Student: The surface this nanobody covers combines a helical stretch with nearby strands and loops, on a DUF6894 domain-containing protein from Tianweitania sediminis.

The target is MPRYFFHIDDGAHLPDHEGHDLPSLKAAQAEALRSAGSILRDADHLIFDLASSWQMAVTDESHRLLFTLRFNADVPSGSIIFRPT

The starting binder is QVQLQESGGGLVQAGGSLRLSCAASGSIFHILGLDWDRQAPGKQRELVATISLGGRTDYADSVKGRFTISRDNAKNTVYLQMNSLKPEDTAVYYCNALILRHSRPSQRYWGQGTQVTVSS

The two are predicted to dock like this:
């Protein structure tokens, strides 16, 4: 069963040393989405600090980059009126 | 299973320094955040220092300028450097962390604590 590694990079390199055995790339994409959702929900202030971004880089056992998820939040420096409709 | 283990506590003279360590072991995907709390005898537990996933730190006012939290991501270890220690810093120091495991929701784990005693 292939092993996938889900690394986080946001100015601090946070490697996934354990990895996770999953049956396919589609399963790895699903785990990337699930875990990124947990990070966005549960990691205090990460996405809103310094209008910063972070990414999840998913690799195989040979360190080949398979895909990257990127997340950012932009906080306006002044007043901006948003008109949804 | 995840375990947190504190070390580095002990007895020190006022004005001295200690470095606490919190080592995380077990099935760990990512540490989303880690706090150092302390509890003195007869007092409620209080937050001392926090470090986020991205490395942002914050401190209780009583320790600002004296304590520094840092992390070594390769070792899943977080440190609390405590300088200019005062008798009122005497407490049991606990690390606790919000940890994400593969295919699991995030969960908070606590260490057993390490005693810090500052003599005058």
């Amino acid at each position: 069963m292939p092993r996938y590694f889900f690394h986080i990079d946001d100015g601090a390199h946070l490697p996934d040393h354990e990895g996770h055995d999953l049956p396919s790339l589609k399963a790895a994409q699903a785990e990337a989405l699930r875990s990124a959702g947990s990070i966005l929900r549960d990691a205090d202030h990460l996405i809103f600090d310094l209008a910063s971004s972070w990414q999840m880089a998913v690799t195989d056992e040979s360190h080949r980059l398979l895909f990257t998820l990127r997340f950012n939040a932009d906080v306006p420096s002044g007043s901006i009126i948003f008109r949804p409709t | 299973q995840v375990q947190l283990q504190e070390s580095g506590g002990g007895l020190v003279q006022a004005g001295g320094s200690l470095r606490l360590s919190c080592a995380a072991s077990g099935s760990i995907f990512h540490i989303l955040g880690l706090d150092w709390d302390r509890q003195a005898p007869g007092k409620q537990r209080e937050l001392v220092a926090t470090i986020s996933l991205g490395g942002r730190t914050d401190y209780a006012d009583s320790v600002k300028g004296r304590f520094t939290i840092s992390r070594d991501n390769a070792k899943n270890t977080v440190y609390l450097q405590m300088n200019s220690l005062k008798p009122e810093d005497t407490a049991v120091y606990y690390c606790n962390a919000l940890i994400l495991r593969h295919s699991r929701p995030s969960q908070r784990y606590w260490g057993q604590g390490t005693q810090v005693t500052v003599s005058s």

Tutor: Numbering runs sequentially along each chain, and every swap is in the binder. All structures and outcomes here are computed predictions, untested by experiment.

Student: Binder S27 hydrogen-bonds to target E18, L53 contacts target L14 and A43, R56 pairs with target D49, and L100 rests on target S35, S38 and I39. Is S27H+L53Q+R56G+L100V bad news for binding?

Tutor: Yes, the prediction is worse, with no reliable pose. Losing the salt bridge or hydrophobic packing could matter, but the swaps can't be separated.

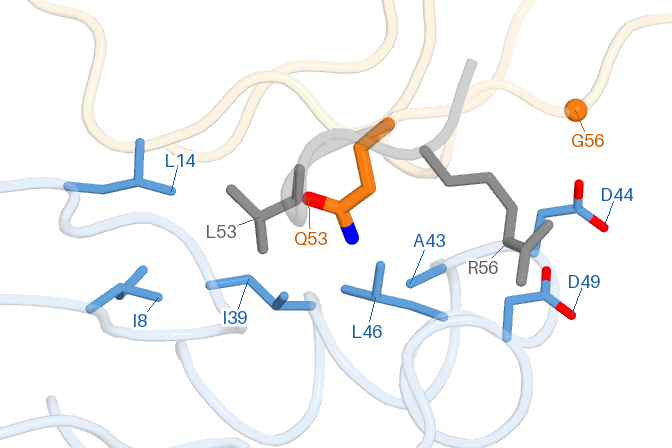
L53Q and R56G near target L14, A43 and D49, with old side chains gray, new ones orange and target residues blue. Throughout, dashed lines are the polar contacts of just the one model drawn; the text goes by what most predictions agree on, which may be fewer bonds.

Student: How does R56K+L98H rank against the starting design? R56 has that salt bridge, and L98 lies against target D42.

Tutor: Far below it in predicted binding, with no convincing placement. Lysine keeps the positive charge, so that alone doesn't protect this pair.

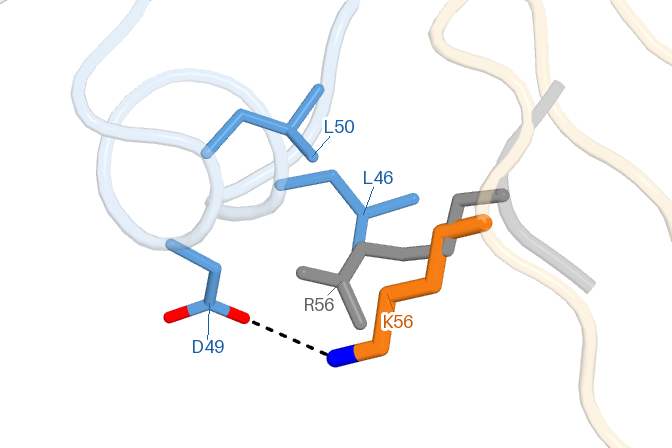
R56K beside target L46, D49 and L50.

Student: Is F29S+R56Y+L98N+S103V worse? Besides changing R56 and L98, it replaces F29, which contacts target F6, D16 and S35, and S103, which hydrogen-bonds to target H20 and, by its backbone, E31.

Tutor: Yes, it is predicted to be far worse, and its pose is uncertain. Removing the aromatic ring is one suspect among several.

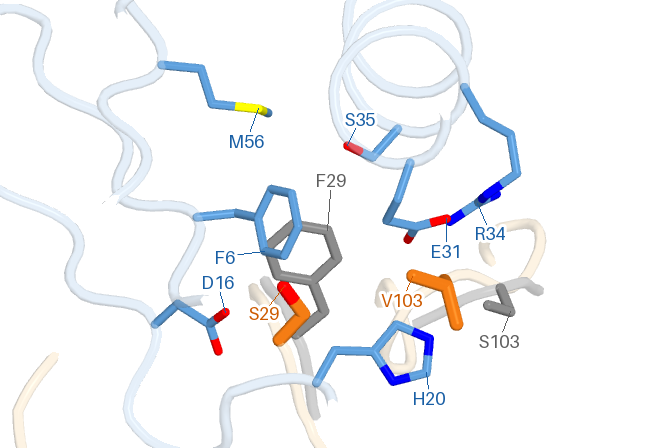
S103V and F29S near target F6, H20 and E31, with the variant laid onto the earlier pose.

Student: Is S103E alone bad news, given serine's bonds to target H20 and E31?

Tutor: Neither good nor bad, as modelled. Glutamate keeps both and leans on H20, while binder H102 gains a bond to target E31. The position seems tolerant, and the starting design stays.

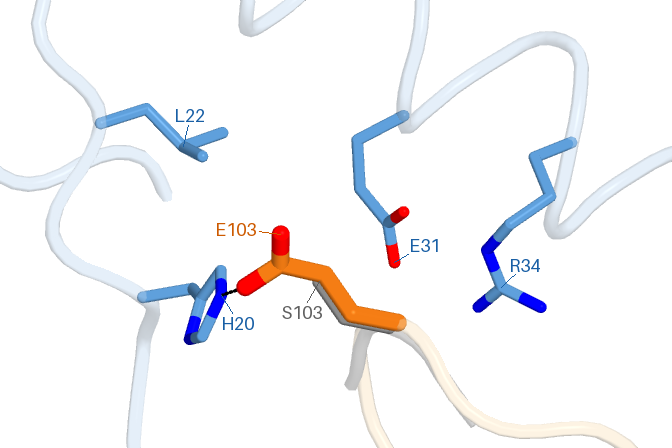
S103E with target H20, E31 and R34.

Student: Where does R104E rank? The arginine's backbone hydrogen-bonds to target R34.

Tutor: Above the start in predicted binding, so it becomes the current lead. That bond survives, though binder H30 loses its bond to target F6's backbone. Probably a negative charge suits R34's neighborhood better than another positive one.

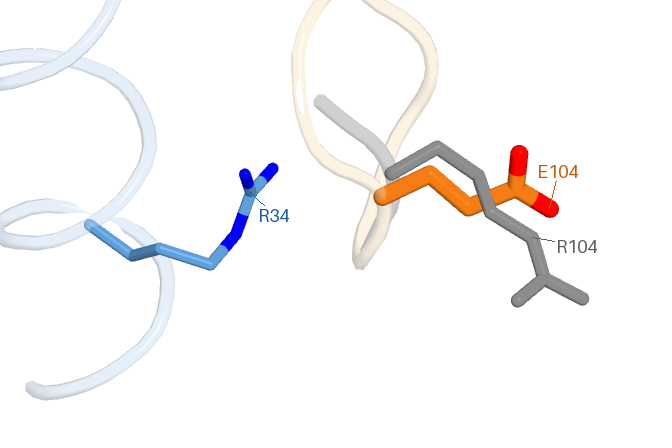
R104E beside target R34.

Student: In the current lead, F29 contacts target F6, I8, D16, S35 and M56, and S106 hydrogen-bonds to target D42. Is F29Y+S106G worse?

Tutor: Yes, far worse by prediction, with no dependable pose. One swap adds a hydroxyl, while the other removes one and may loosen CDR3. Neither can be singled out.

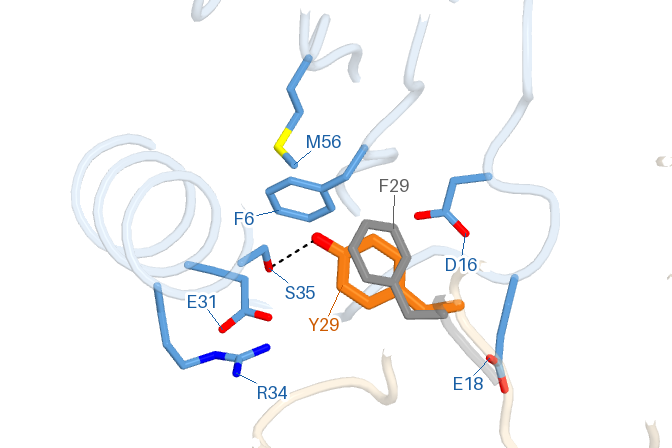
F29Y among target F6, D16, S35 and M56.

Student: I28 only grazes target E18. Is I28L bad news?

Tutor: Yes, the predicted loss is large. Leucine grazes E18 too, but binder R56 loses its salt bridge to target D49. The local contacts don't explain this; CDR1's shape may be involved.

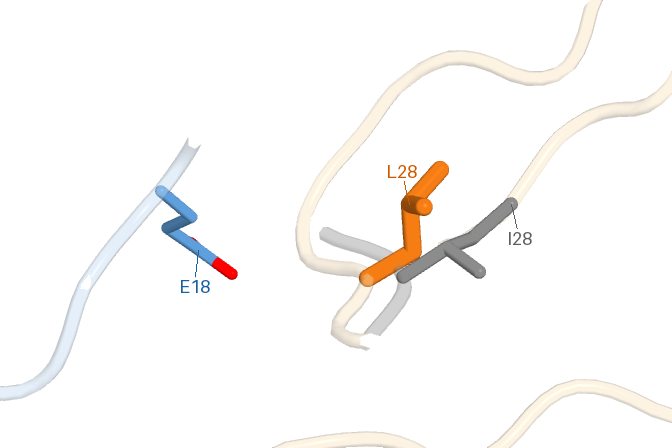
I28L next to target E18.

Student: How does L100T+S106H compare? L100 rests on target S35, S38 and I39, and S106 bonds to target D42.

Tutor: It falls far below the current lead in predicted binding, without a trustworthy pose. Threonine may cover the helix less well, or histidine may crowd it.

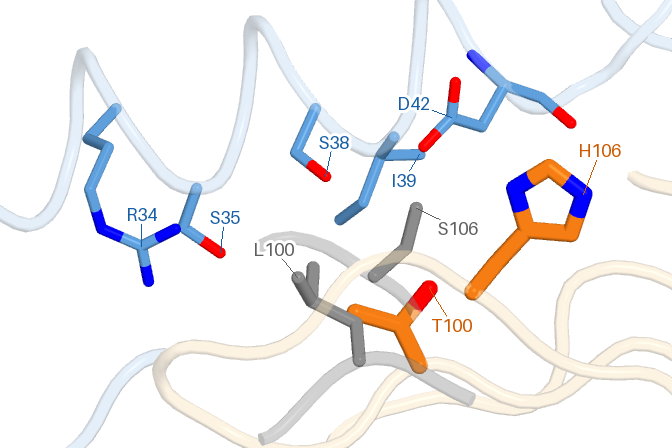
L100T and S106H along target S35, S38, I39 and D42.

Student: Is F29L+S103G worse? It replaces the ring near target F6 and the serine bonded to target H20 and E31.

Tutor: No, it is predicted to be equivalent, so the current lead stays. Leucine keeps only the D16 contact, and glycine only the backbone bond to E31. Binder H102 trades target F6 for D16, H30 regains its bond, and L53 reaches target I8, perhaps compensating.

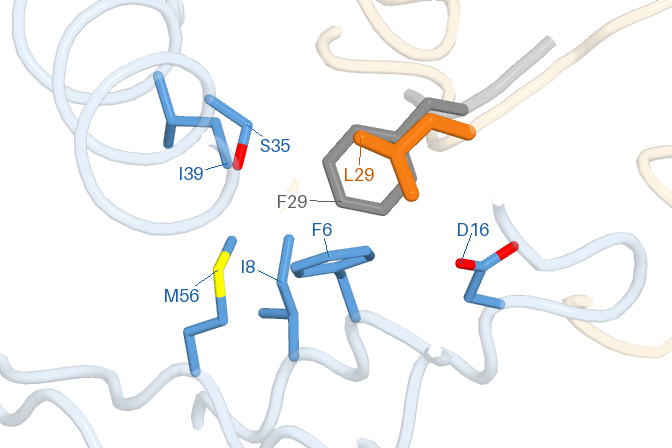
F29L near target F6, I8, D16 and M56.

Student: L32 sits against target I39 and A43. Is L32Y bad news?

Tutor: Yes, predicted binding is far worse, and no pose is convincing. Tyrosine's bulk or hydroxyl may fit poorly in these surroundings.

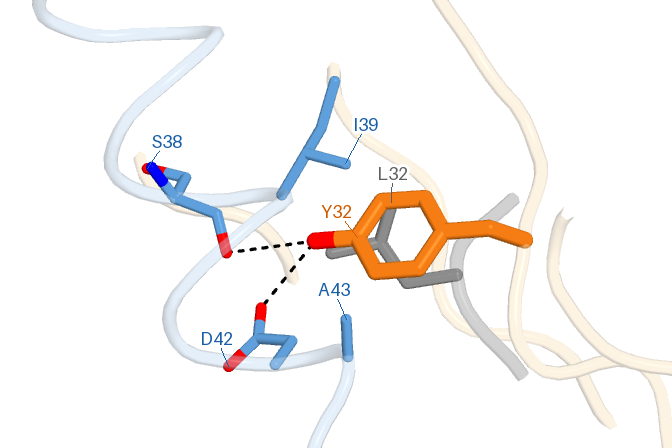
L32Y facing target S38, I39, D42 and A43.

Student: Where does I28P+R101Y rank? I28 just brushes target E18, and R101 target R34.

Tutor: Far below the current lead in the prediction, with its placement unresolved. Such light contacts explain little, though proline could distort CDR1.

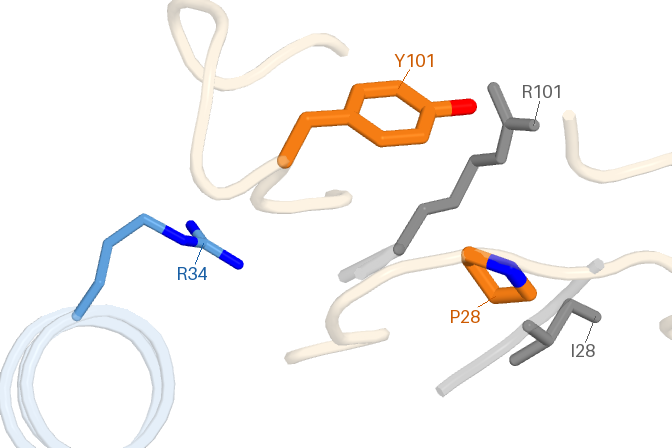
I28P and R101Y with target R34, the variant laid onto the earlier pose.

Student: Is F29Y+S103G worse? F29 still has its patch around target F6, and S103 its bonds to target H20 and E31.

Tutor: No, it is predicted to bind better, and the current lead now carries both swaps plus R104E. Tyrosine contacts F6 and D16 and hydrogen-bonds to F6's backbone, while glycine keeps the E31 bond. Binder L32 loses target I39, and L100 loses target S35. With glycine at 103, tyrosine outdoes leucine, plausibly through that new bond, yet it fared badly alongside S106G.

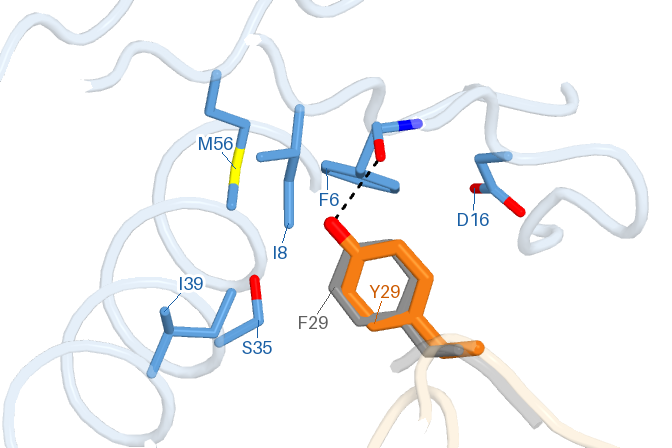
F29Y near target F6, I8 and D16.

Student: L32 now touches target D42, and P105 skims target R34. Is L32H+P105H bad news?

Tutor: Yes, the computed drop is large. H32 contacts target I39 and D42, and H105 still skims R34. Binder H30 and H102 gain contacts, but H30 and N73 leave target L14, and L53 leaves target A43. That rearrangement may be the cost.

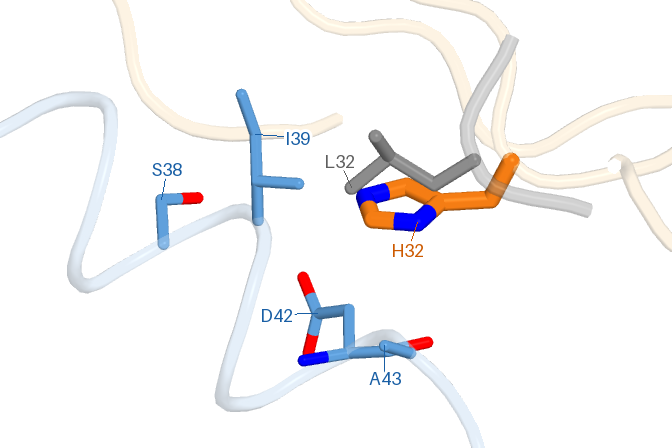
L32H beside target I39, D42 and A43.

Student: How does L32F rank, replacing that same leucine against target D42?

Tutor: Far below the current lead in predicted binding, with no secure pose. The ring may lack room among its present neighbors.

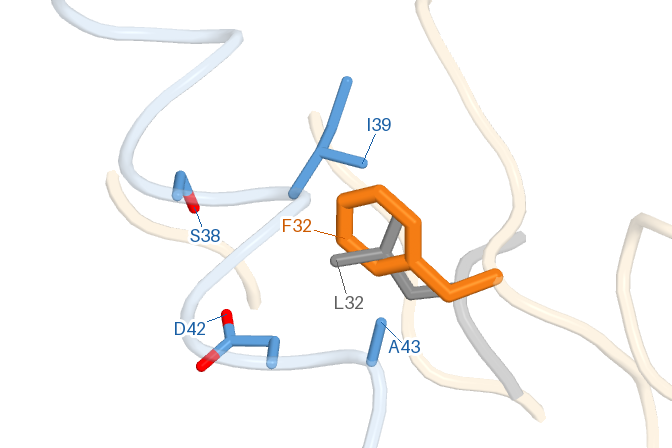
L32F opposite target S38, I39, D42 and A43.

Student: Is S106K worse than the serine that hydrogen-bonds to target D42?

Tutor: Yes, it is predicted to be worse. Lysine forms a salt bridge with D42 but approaches target R41, whose like charge may outweigh the benefit. Binder L100 also regains target S35, while L53 loses target A43.

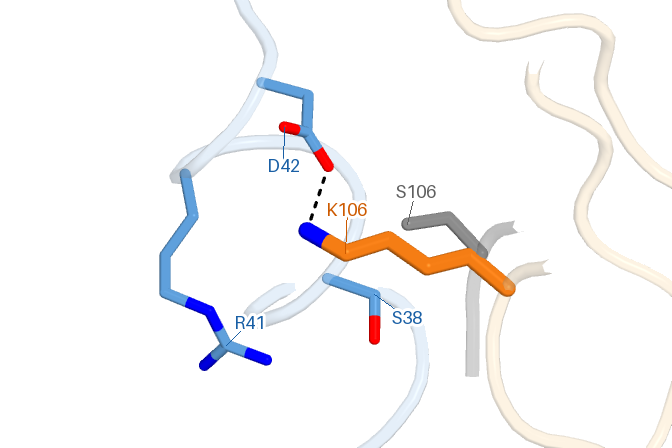
S106K near target R41 and D42.

Student: Is H30L+L32F+L53M+S106A bad news? H30 contacts target I8 and L14, L53 contacts target L14 and A43, and both L32 and S106 meet target D42.

Tutor: No, the prediction is good news, and this becomes the current lead. L30 nestles against target I8 and I39, and F32 spreads over target S38, I39, D42 and A43. M53 and A106 make only glancing contact. Binder N73 leaves target L14, and L100 trades target I39 for S35. Since L32F alone did badly, its partners may make room for it, but no single swap earns the credit.

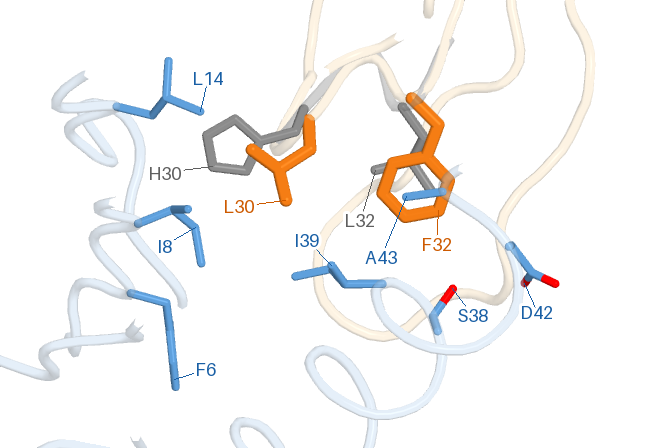
L32F and H30L against target I8, S38, I39, D42 and A43.

Student: Which design is best overall?

Tutor: That one, F29Y+H30L+L32F+L53M+S103G+R104E+S106A, which has a confidently modelled interface and is predicted to bind far better than the start.

Its sequence is QVQLQESGGGLVQAGGSLRLSCAASGSIYLIFGLDWDRQAPGKQRELVATISMGGRTDYADSVKGRFTISRDNAKNTVYLQMNSLKPEDTAVYYCNALILRHGEPAQRYWGQGTQVTVSS

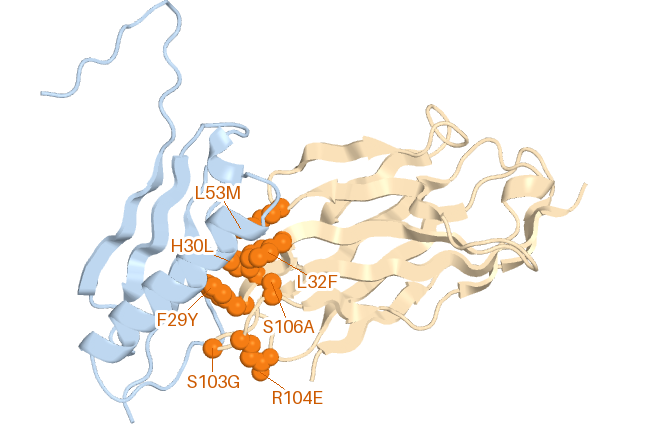
The final complex, with the target pale blue, the binder pale orange and side chains that differ from the start as orange spheres.

Student: So what does this target want?

Tutor: The predictions favor tyrosine at binder 29, bonded to target F6's backbone, and hydrophobic side chains at 30 and 32 covering target I8, I39 and A43. Phenylalanine at 32 is favored only with the accompanying swaps. In CDR3, they favor glutamate over arginine at 104, near target R34. Position 103 is tolerant, with glycine keeping the backbone bond to target E31, and 106 appears to suit serine or, in the final combination, alanine.

The best design also retains binder S27 bonded to target E18, R56 paired with target D49, L100 on the helix, and H102 against target F6, D16, G19 and H20, though none was changed alone. The predictions argue against lysine at 106, a lone aromatic swap at 32, and disturbing I28, however little it touches the target.